# Antibody variants against a TIGR03643 family protein

This site on a TIGR03643 family protein from Alphaproteobacteria poses a mixed chemical problem. Leucines lie among charged and polar side chains, spread over helices, a short connecting loop and the N-terminal tail. A binder has to cover the nonpolar surface while finding partners for the polar groups it takes out of water.

Target sequence: MPSQSRSLSEAQQSAVVEMALSDHVRFSQIEDQFGLGEKDVKALMRSRLKPGSYRAWRKRVRTFSDRRENYK

Starting antibody Fv: VH: EVQLVESGGGLVQPGRSLRLSCTASGFLVSLNVISWVRQAPGKGLEWVAEIYRKGGKVHTEYAESVKGRFTISRDDSKSIVYLQMNSLRTEDTALYYCTRAYMTFLDSPDTILYAMGVWGKGTTVTVSS VL: DIQMTQSPSSVSASVGDRVTITCRASQSISIYLNWYQQKPGKAPKLLIYAADNLKSGVPSRFSGSGSGTDFTLTISSLQPEDFASYFCQQAYSYPTTFGGGTKVEME

Here is the predicted structure of the unmutated complex.
């Protein structure tokens, strides 16, 4: 068992989840705030959200990454 | 932009004290792991101390070579991490870096690997008679 | 404390060469091994974390491997900007410790 094992604090988890649920926040902005990458944010969201909510969140994130700004 | 800027280094005599400051911008120090790492001239890297939050409390860790002499602390409202260095010795002479952790989950869901993802440019401490 | 023994301490190489640097831990550290690059007068930069994961923005010519006690950093085709010192770090237990470094210099 690794002896340098540390869990994210409740405050860190809540702050990451709040930012991840925001439609205008990119994964790079979450990494800037917490030092936590995209794969790890996805893992945290999977653990904190119900399965249906997680799938809805993943779909919404993909939709925003595919969105075009051409009609602006 | 994420940035760490160290200050407070200088030339001091053995047995004296200095306080180093690490000013953070672009993130909350209270939600991150911050460490001090030093590098003696022409030498490798030595971890000195770190500060983090766990279980709602602030935790600190020290290298044995500095325990009892150095104290890491922070002021969250000012976004500053301090290293109070007392009873300085000539072997404490080094360039002192402030670092912020990069974190990743390993295969176990409560196991985190830490790496030093963000570094300041350092501040020089010279301890000499 | 876990000692990290890095070898070689220096290597002379030319642009285009394959460079391999090794790091050995005094006890098993699983995959808790990071690699850093340091250019003269600059702070270290994270290259690889957890033995074999490239940090974002690090060129694919860098790779890491190993687990337990023996680890390698490989530069598949050395570029001019790769002349630097390289350090391994165990992140397994306190105190986190670094290897002594490997200086990669122009032949």
């Amino acid at each position: 068992m690794p002896s340098q094992s540390r869990s994210l604090s409740e405050a860190q988890q809540s702050a990451v989840v709040e930012m991840a649920l925001s439609d205008h926040v990119r994964f790079s902005q979450i990494e800037d705030q917490f030092g936590l990458g995209e794969k790890d944010v996805k893992a945290l969201m999977r653990s904190r959200l119900k399965p249906g909510s997680y799938r809805a969140w993943r779909k919404r994130v993909r939709t925003f990454s595919d969105r075009r700004e051409n009609y602006k | 932009e994420v940035q760490l800027v160290e200050s407070g280094g200088g030339l001091v005599q053995p047995g004296r004290s200095l306080r180093l400051s690490c000013t953070a911008s672009g993130f909350l120090v209270s939600l991150n792991v911050i460490s001090w790492v030093r590098q003696a001239p022409g030498k490798g890297l030595e971890w000195v101390a770190e500060i983090y939050r766990k279980g709602g409390k602030v935790h600190t860790e020290y290298a044995e070579s500095v325990k009892g002499r150095f104290t890491i602390s922070r002021d969250d409202s000012k976004s500053i991490v301090y290293l109070q260095m007392n009873s300085l010795r000539t072997e404490d002479t080094a360039l002192y870096y402030c670092t912020r952790a990069y974190m990743t989950f390993l295969d176990s869901p409560d196991t985190i690997l830490y790496a030093m993802g963000v570094w300041g440019k350092g501040t020089t401490v010279t301890v000499s008679s | 404390d876990i000692q990290m023994t890095q070898s070689p301490s220096s290597v002379s190489a030319s642009v285009g060469d394959r460079v391999t640097i090794t790091c050995r831990a005094s006890q098993s550290i699983s995959i808790y091994l990071n690699w850093y690059q340091q250019k003269p007068g600059k702070a270290p930069k994270l290259l690889i974390y957890a033995a074999d994961n490239l940090k974002s923005g690090v060129p694919s010519r860098f790779s890491g491997s190993g687990s337990g006690t023996d680890f390698t950093l490989t530069i598949s085709s050395l570029q001019p900007e790769d002349f630097a010192s390289y350090f391994c770090q165990q992140a397994y237990s306190y105190p986190t410790t670094f290897g002594g470094g490997t200086k990669v210099e122009m032949e």

All structures, and all verdicts on whether a change helps, harms or preserves binding, are computed rather than measured. H: and L: mark the antibody's heavy and light chains, each numbered sequentially, and residues without a prefix belong to the target. Each trial is made on the running best and compared with it.

## CDR-H3 and CDR-L3 along the N-terminal tail

The first trial, H:I112P, replaces a CDR-H3 isoleucine that lies against Arg6, Ser7 and Leu8. The variant ranks far worse than the start. It cannot be placed reliably on the target, but proline lacks an amide hydrogen and restricts the backbone, so it may keep the loop from following the tail.

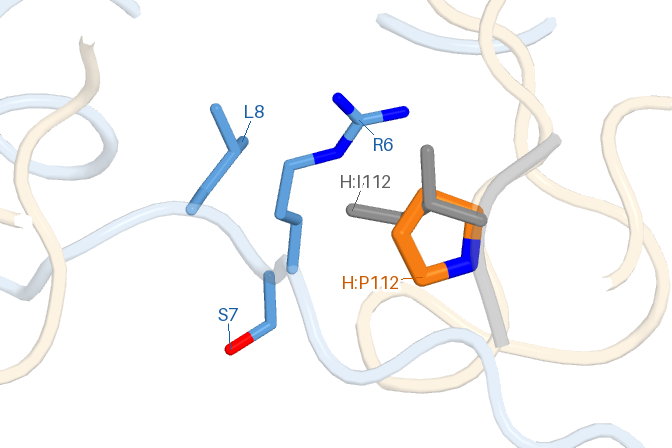
H:I112P beside Arg6, Ser7 and Leu8, with the old side chain gray, the new one orange and target residues blue. The close-ups each come from a single predicted structure, whose polar contacts are dashed; the discussion ignores those that don't recur across predictions.

L:Y92F removes the hydroxyl from a CDR-L3 tyrosine that rests on Pro2 and hydrogen-bonds to Ser3 through its backbone. Computed binding goes down, and the start remains the running best. The modelled complex is too uncertain to show why.

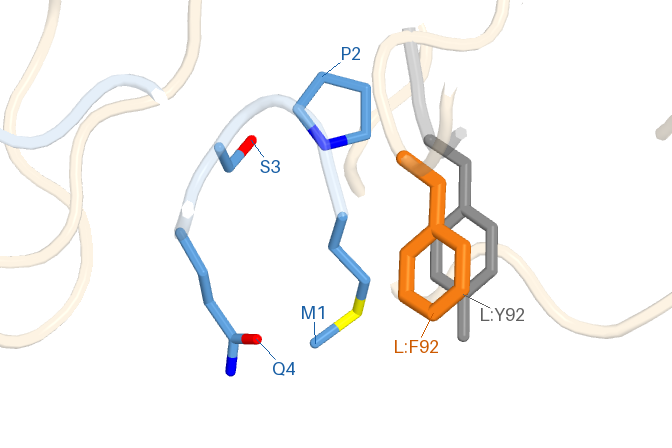
L:Y92F with Met1, Pro2, Ser3 and Gln4.

## The heavy chain around Leu8 and Gln33

H:V33F/M103V makes two changes together. H:Val33 in CDR-H1 has no consistent contact with the target, while H:Met103 in CDR-H3 touches Leu8 and Leu36 and shares a main-chain hydrogen bond with Gly35. The pair is predicted to strengthen binding and becomes the running best.

H:Val103 keeps the Gly35 bond and the Leu36 contact, and H:Phe33 grazes Arg6, Ser7, Leu8 and Gln12. H:Val103 and H:Ile112 do not pack against Leu8 here, but H:Tyr102 now meets Gly37, H:Phe105 meets Leu36 and L:Tyr49 meets Lys39. Redistributing bulk may let the loops settle more closely, though neither change can be credited alone.

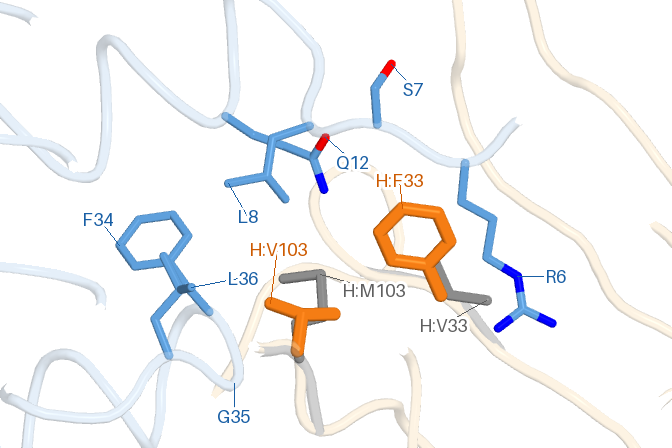
H:V33F/M103V among Arg6, Ser7, Leu8, Gln12, Phe34, Gly35 and Leu36.

In CDR-H1, H:F27S puts serine in place of a ring that lies against Gln33. Predicted affinity is much lower, and the change is dropped. No dependable pose emerges. Serine probably cannot replace the ring's broad contact or any support it gives the loop.

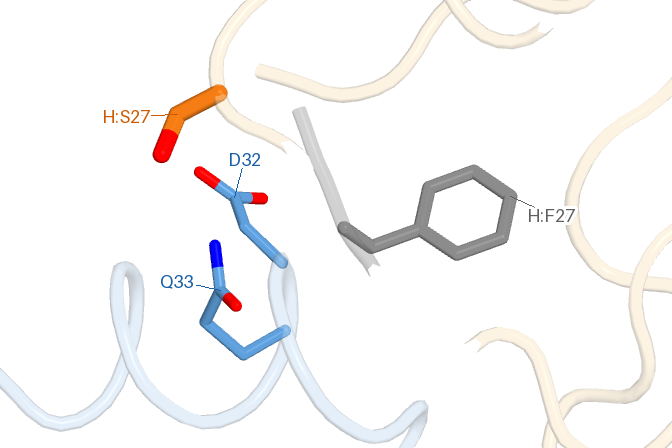
H:F27S laid onto the earlier design's pose, near Asp32 and Gln33.

Next door, H:G26R adds a long, charged side chain to a glycine whose backbone hydrogen-bonds to Gln33. The variant ranks about the same, so glycine stays. The bond survives, as expected of one that needs no side chain, while L:Tyr49 loses its contact with Lys39.

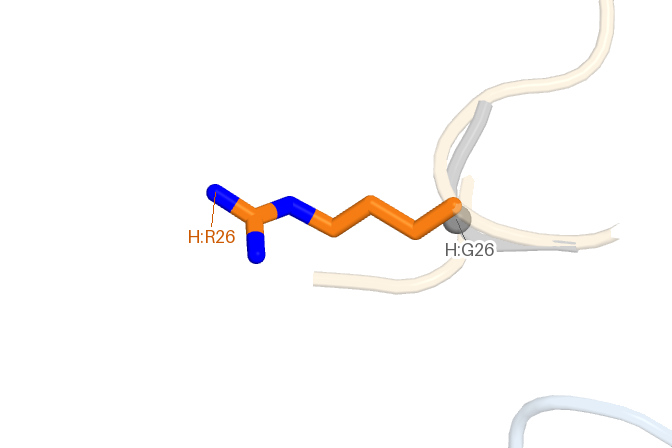
H:G26R, with no target residue close enough to be drawn.

## CDR-L3 at the tip of the tail

L:Y92I swaps in a branched aliphatic residue for the tyrosine, which in the running best touches Pro2 and pairs its backbone with those of Ser3 and Gln4. This is predicted to weaken binding and is not kept. Only the Gln4 bond remains, suggesting that isoleucine fits the tip of the tail less well.

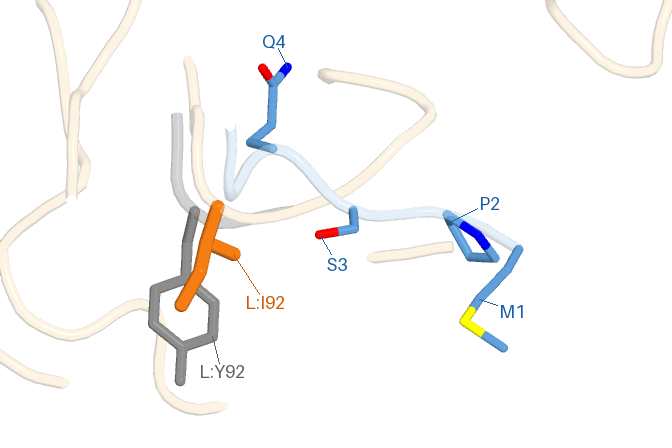
L:Y92I next to Met1, Pro2, Ser3 and Gln4.

## CDR-H3 against the helices

H:R100T shortens an arginine that hydrogen-bonds to the backbone of Glu31 and Asp32. Computed binding goes down sharply, so arginine stays. The variant's placement is uncertain. The end of a helix exposes carbonyl oxygens that suit a long, positive hydrogen-bond donor, and threonine is probably too short to reach them.

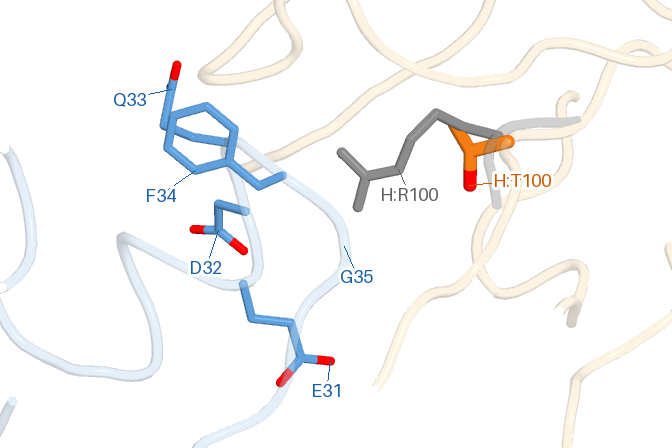
H:R100T superimposed on the earlier design's pose, with Glu31 through Gly35.

H:F105I alters a residue that contacts Leu8, Leu36 and Asp40, with a hydrogen bond from its backbone to Asp40. The variant ranks better and is carried forward. H:Ile105 retains these contacts and adds Leu44. H:Pro109 gains a main-chain bond with Leu8 and packing against Leu8 and Gln13. Meanwhile H:Thr104 loses its hydrogen bonds to Lys39 and Asp40, and L:Tyr49 leaves Lys39. The smaller, branched side chain seems to nest among the leucines well enough to outweigh those losses.

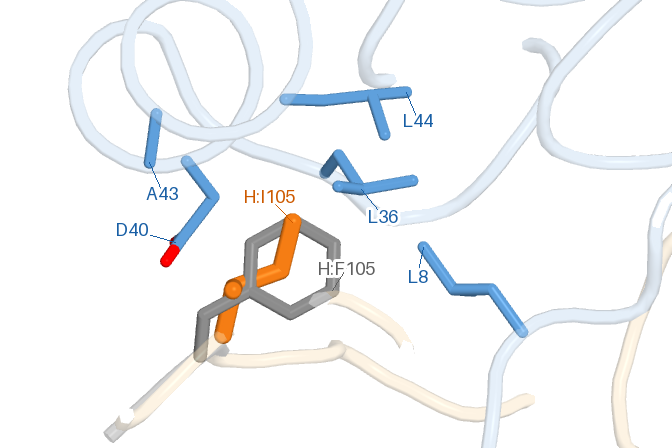
H:F105I amid Leu8, Leu36, Asp40, Ala43 and Leu44.

## The light chain at Arg6 and Glu31

L:Y94L replaces a CDR-L3 tyrosine that both lies against Arg6 and hydrogen-bonds to it. Predicted affinity is essentially unchanged, and tyrosine is retained. Leucine touches Gln4 instead, so either the new contact compensates or the old ones contribute little.

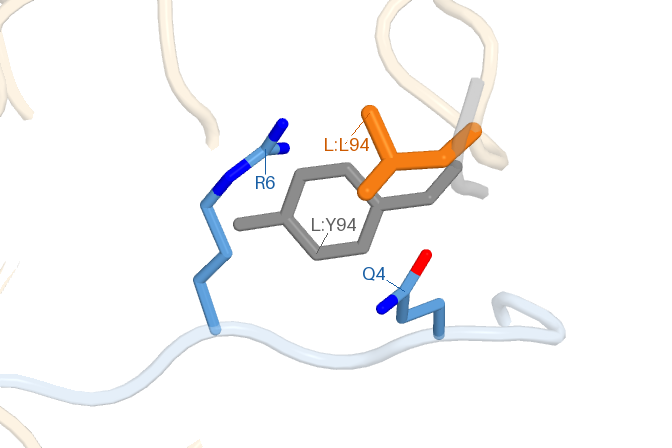
L:Y94L with Gln4 and Arg6.

In CDR-L2, L:K55N exchanges a lysine salt-bridged to Glu31 for a neutral amide. It ranks far worse and is set aside. There is no trustworthy pose to inspect, but asparagine lacks both the charge and the reach of lysine, making loss of the bridge a likely cause.

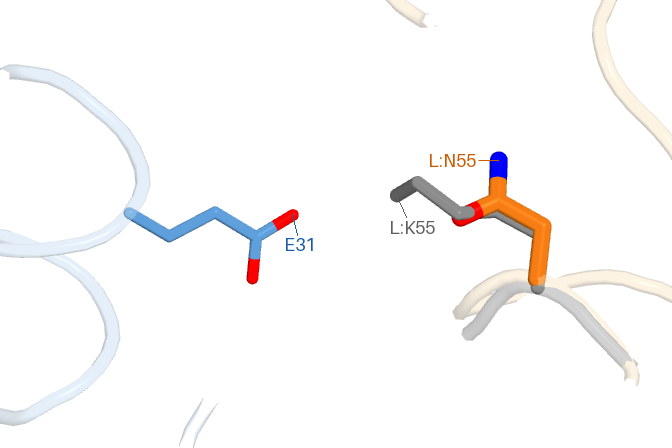
L:K55N laid onto the earlier design's pose, opposite Glu31.

L:A91D introduces an acid where a CDR-L3 alanine only brushes Arg6. Predicted affinity is lower, so alanine stays. The aspartate does form a salt bridge with Arg6. H:Lys54 also gains a bond to the Ser5 backbone and L:Tyr92 one to the Ser3 backbone, while L:Asn53 loses its bond to Lys39. The contacts alone do not explain the result; stripping water from the carboxylate may cost more than the bridge returns.

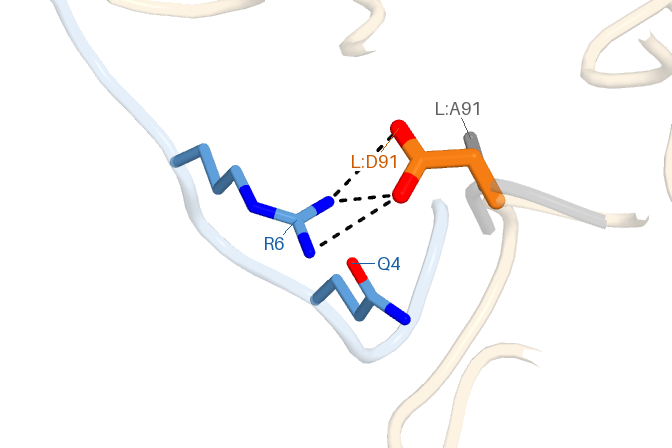
L:A91D near Gln4 and Arg6.

## CDR-H3 around Arg6

H:T111N changes a threonine in glancing contact with Arg6. Computed binding goes up, and the variant becomes the running best. Asparagine lightly touches Met1, Pro2, Ser5 and Arg6, while H:Arg53 gains contact with Ser9 and H:Asp110 with Ser7. The benefit may be indirect, since asparagine permits backbone shapes that threonine disfavors.

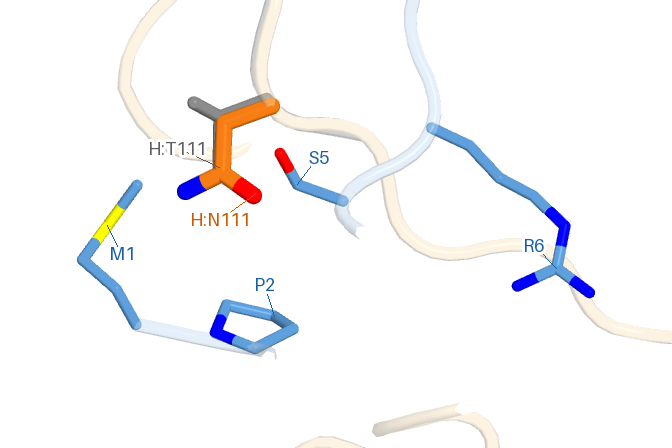
H:T111N with Met1, Pro2, Ser5 and Arg6.

H:Y114L substitutes leucine for a tyrosine that leans on Arg6. The change is predicted to strengthen binding and is kept. Leucine also rests against Arg6, and H:Pro109 loses its packing with Leu8. These contacts offer no clear explanation, though a smaller side chain might ease crowding around the arginine.

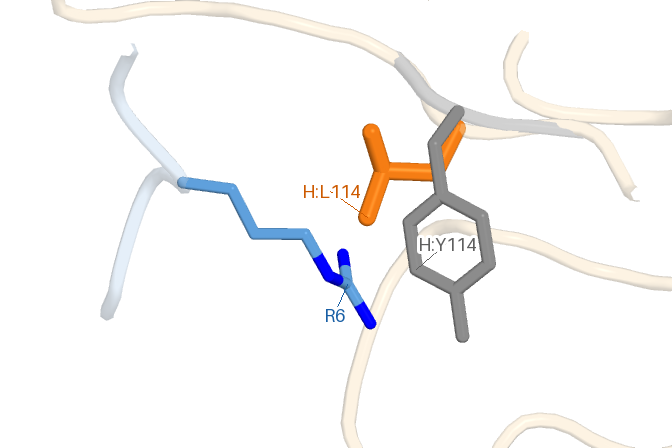
H:Y114L beside Arg6.

## CDR-H1 and CDR-H2 near Gln33 and Ser9

H:L28T places a small polar residue where a CDR-H1 leucine skims Gln33. Computed binding holds steady, and the running best is unchanged. Threonine makes equally faint contact, consistent with a position at the edge of the interface.

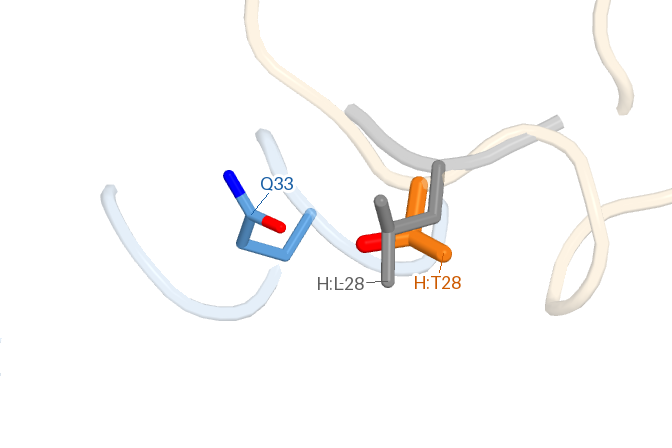
H:L28T near Gln33.

In CDR-H2, H:R53N removes the charge from an arginine lying across Ser9 and Ala11. The variant ranks level with the running best and is not adopted. Asparagine scarcely reaches Ser9, which suggests that the arginine's packing is worth little.

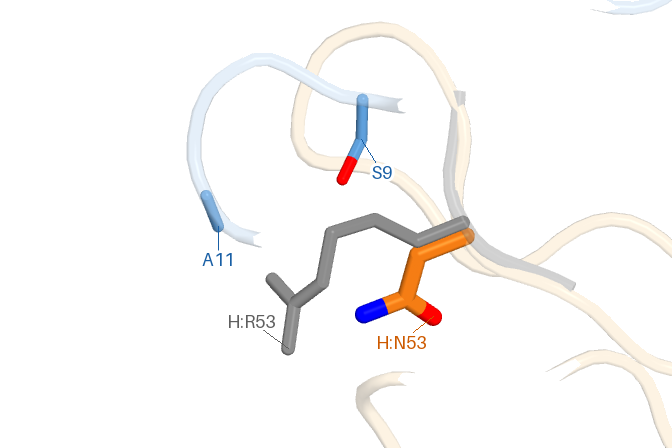
H:R53N with Ser9 and Ala11.

H:R53D reverses the charge of the same arginine over Ser9 and Ala11. Predicted affinity again stays about the same, and arginine remains. Aspartate just grazes Ser9, and H:Pro109 regains its packing with Leu8. With positive, neutral and negative residues faring alike, charge appears unimportant here.

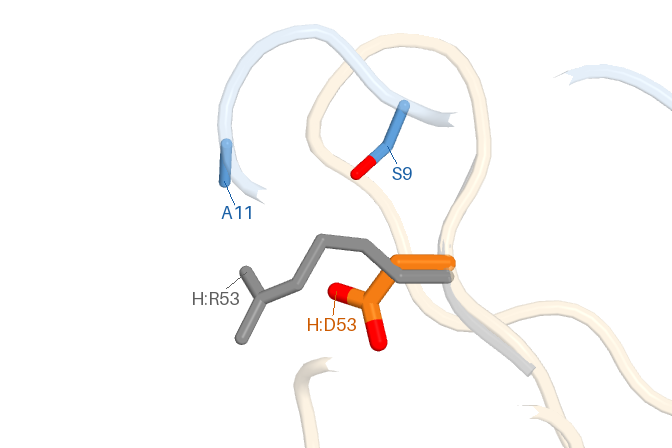
H:R53D alongside Ser9 and Ala11.

## CDR-L3 at Met1 and Pro2

L:Y92M puts a flexible side chain in place of the tyrosine, which now covers Met1 and Pro2 and hydrogen-bonds to the Met1 backbone. It ranks about the same and is not carried forward. Methionine only brushes Gln4, and L:Tyr32 loses contact with Pro2. The contacts do not explain why methionine is tolerated when phenylalanine and isoleucine are not. Those trials use different running bests, in which the tail makes different contacts.

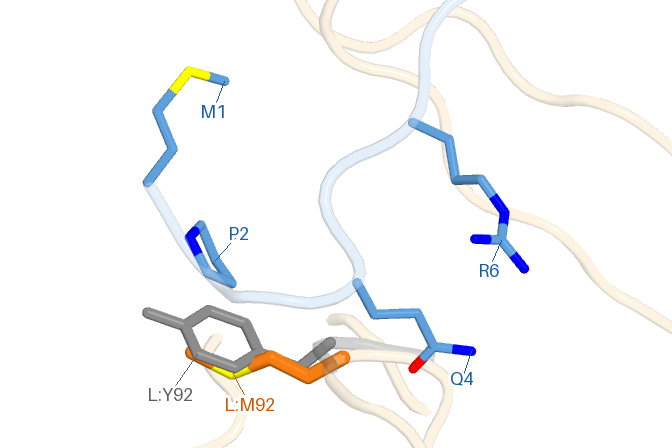
L:Y92M with Met1, Pro2, Gln4 and Arg6.

## The whole interface

The best design overall carries H:V33F/M103V/F105I/T111N/Y114L and an unchanged light chain. It ranks far better than the start, and its interface is predicted with confidence.

Final sequence: VH: EVQLVESGGGLVQPGRSLRLSCTASGFLVSLNFISWVRQAPGKGLEWVAEIYRKGGKVHTEYAESVKGRFTISRDDSKSIVYLQMNSLRTEDTALYYCTRAYVTILDSPDNILLAMGVWGKGTTVTVSS VL: DIQMTQSPSSVSASVGDRVTITCRASQSISIYLNWYQQKPGKAPKLLIYAADNLKSGVPSRFSGSGSGTDFTLTISSLQPEDFASYFCQQAYSYPTTFGGGTKVEME

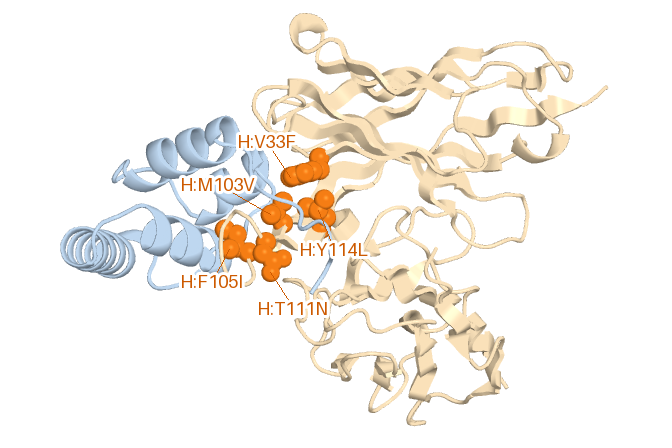
The final complex, with the target pale blue, the binder pale orange and side chains that differ from the start as orange spheres.

Around Glu31, Asp32 and Gln33, the predictions favor long, positive side chains and a ring: H:Arg100 for the backbone carbonyls, L:Lys55 for the Glu31 carboxylate and H:Phe27 against Gln33. The shorter polar replacement tried at each greatly lowers predicted affinity.

On the patch formed by Leu8, Leu36 and Leu44, they favor a branched aliphatic residue, H:Ile105. Nearby, H:Val103 keeps the backbone bond to Gly35 and is favored as a pair with H:Phe33. Along the tail, the preferred residues are H:Asn111 and H:Ile112, both bonded to the Arg6 backbone in the final model, with H:Leu114 packed against that arginine.

H:Gly26, H:Leu28, H:Arg53 and L:Tyr94 tolerate the changes tried. The predictions argue against proline in place of H:Ile112, phenylalanine or isoleucine in place of L:Tyr92, and aspartate in place of L:Ala91, even though that acid pairs with Arg6.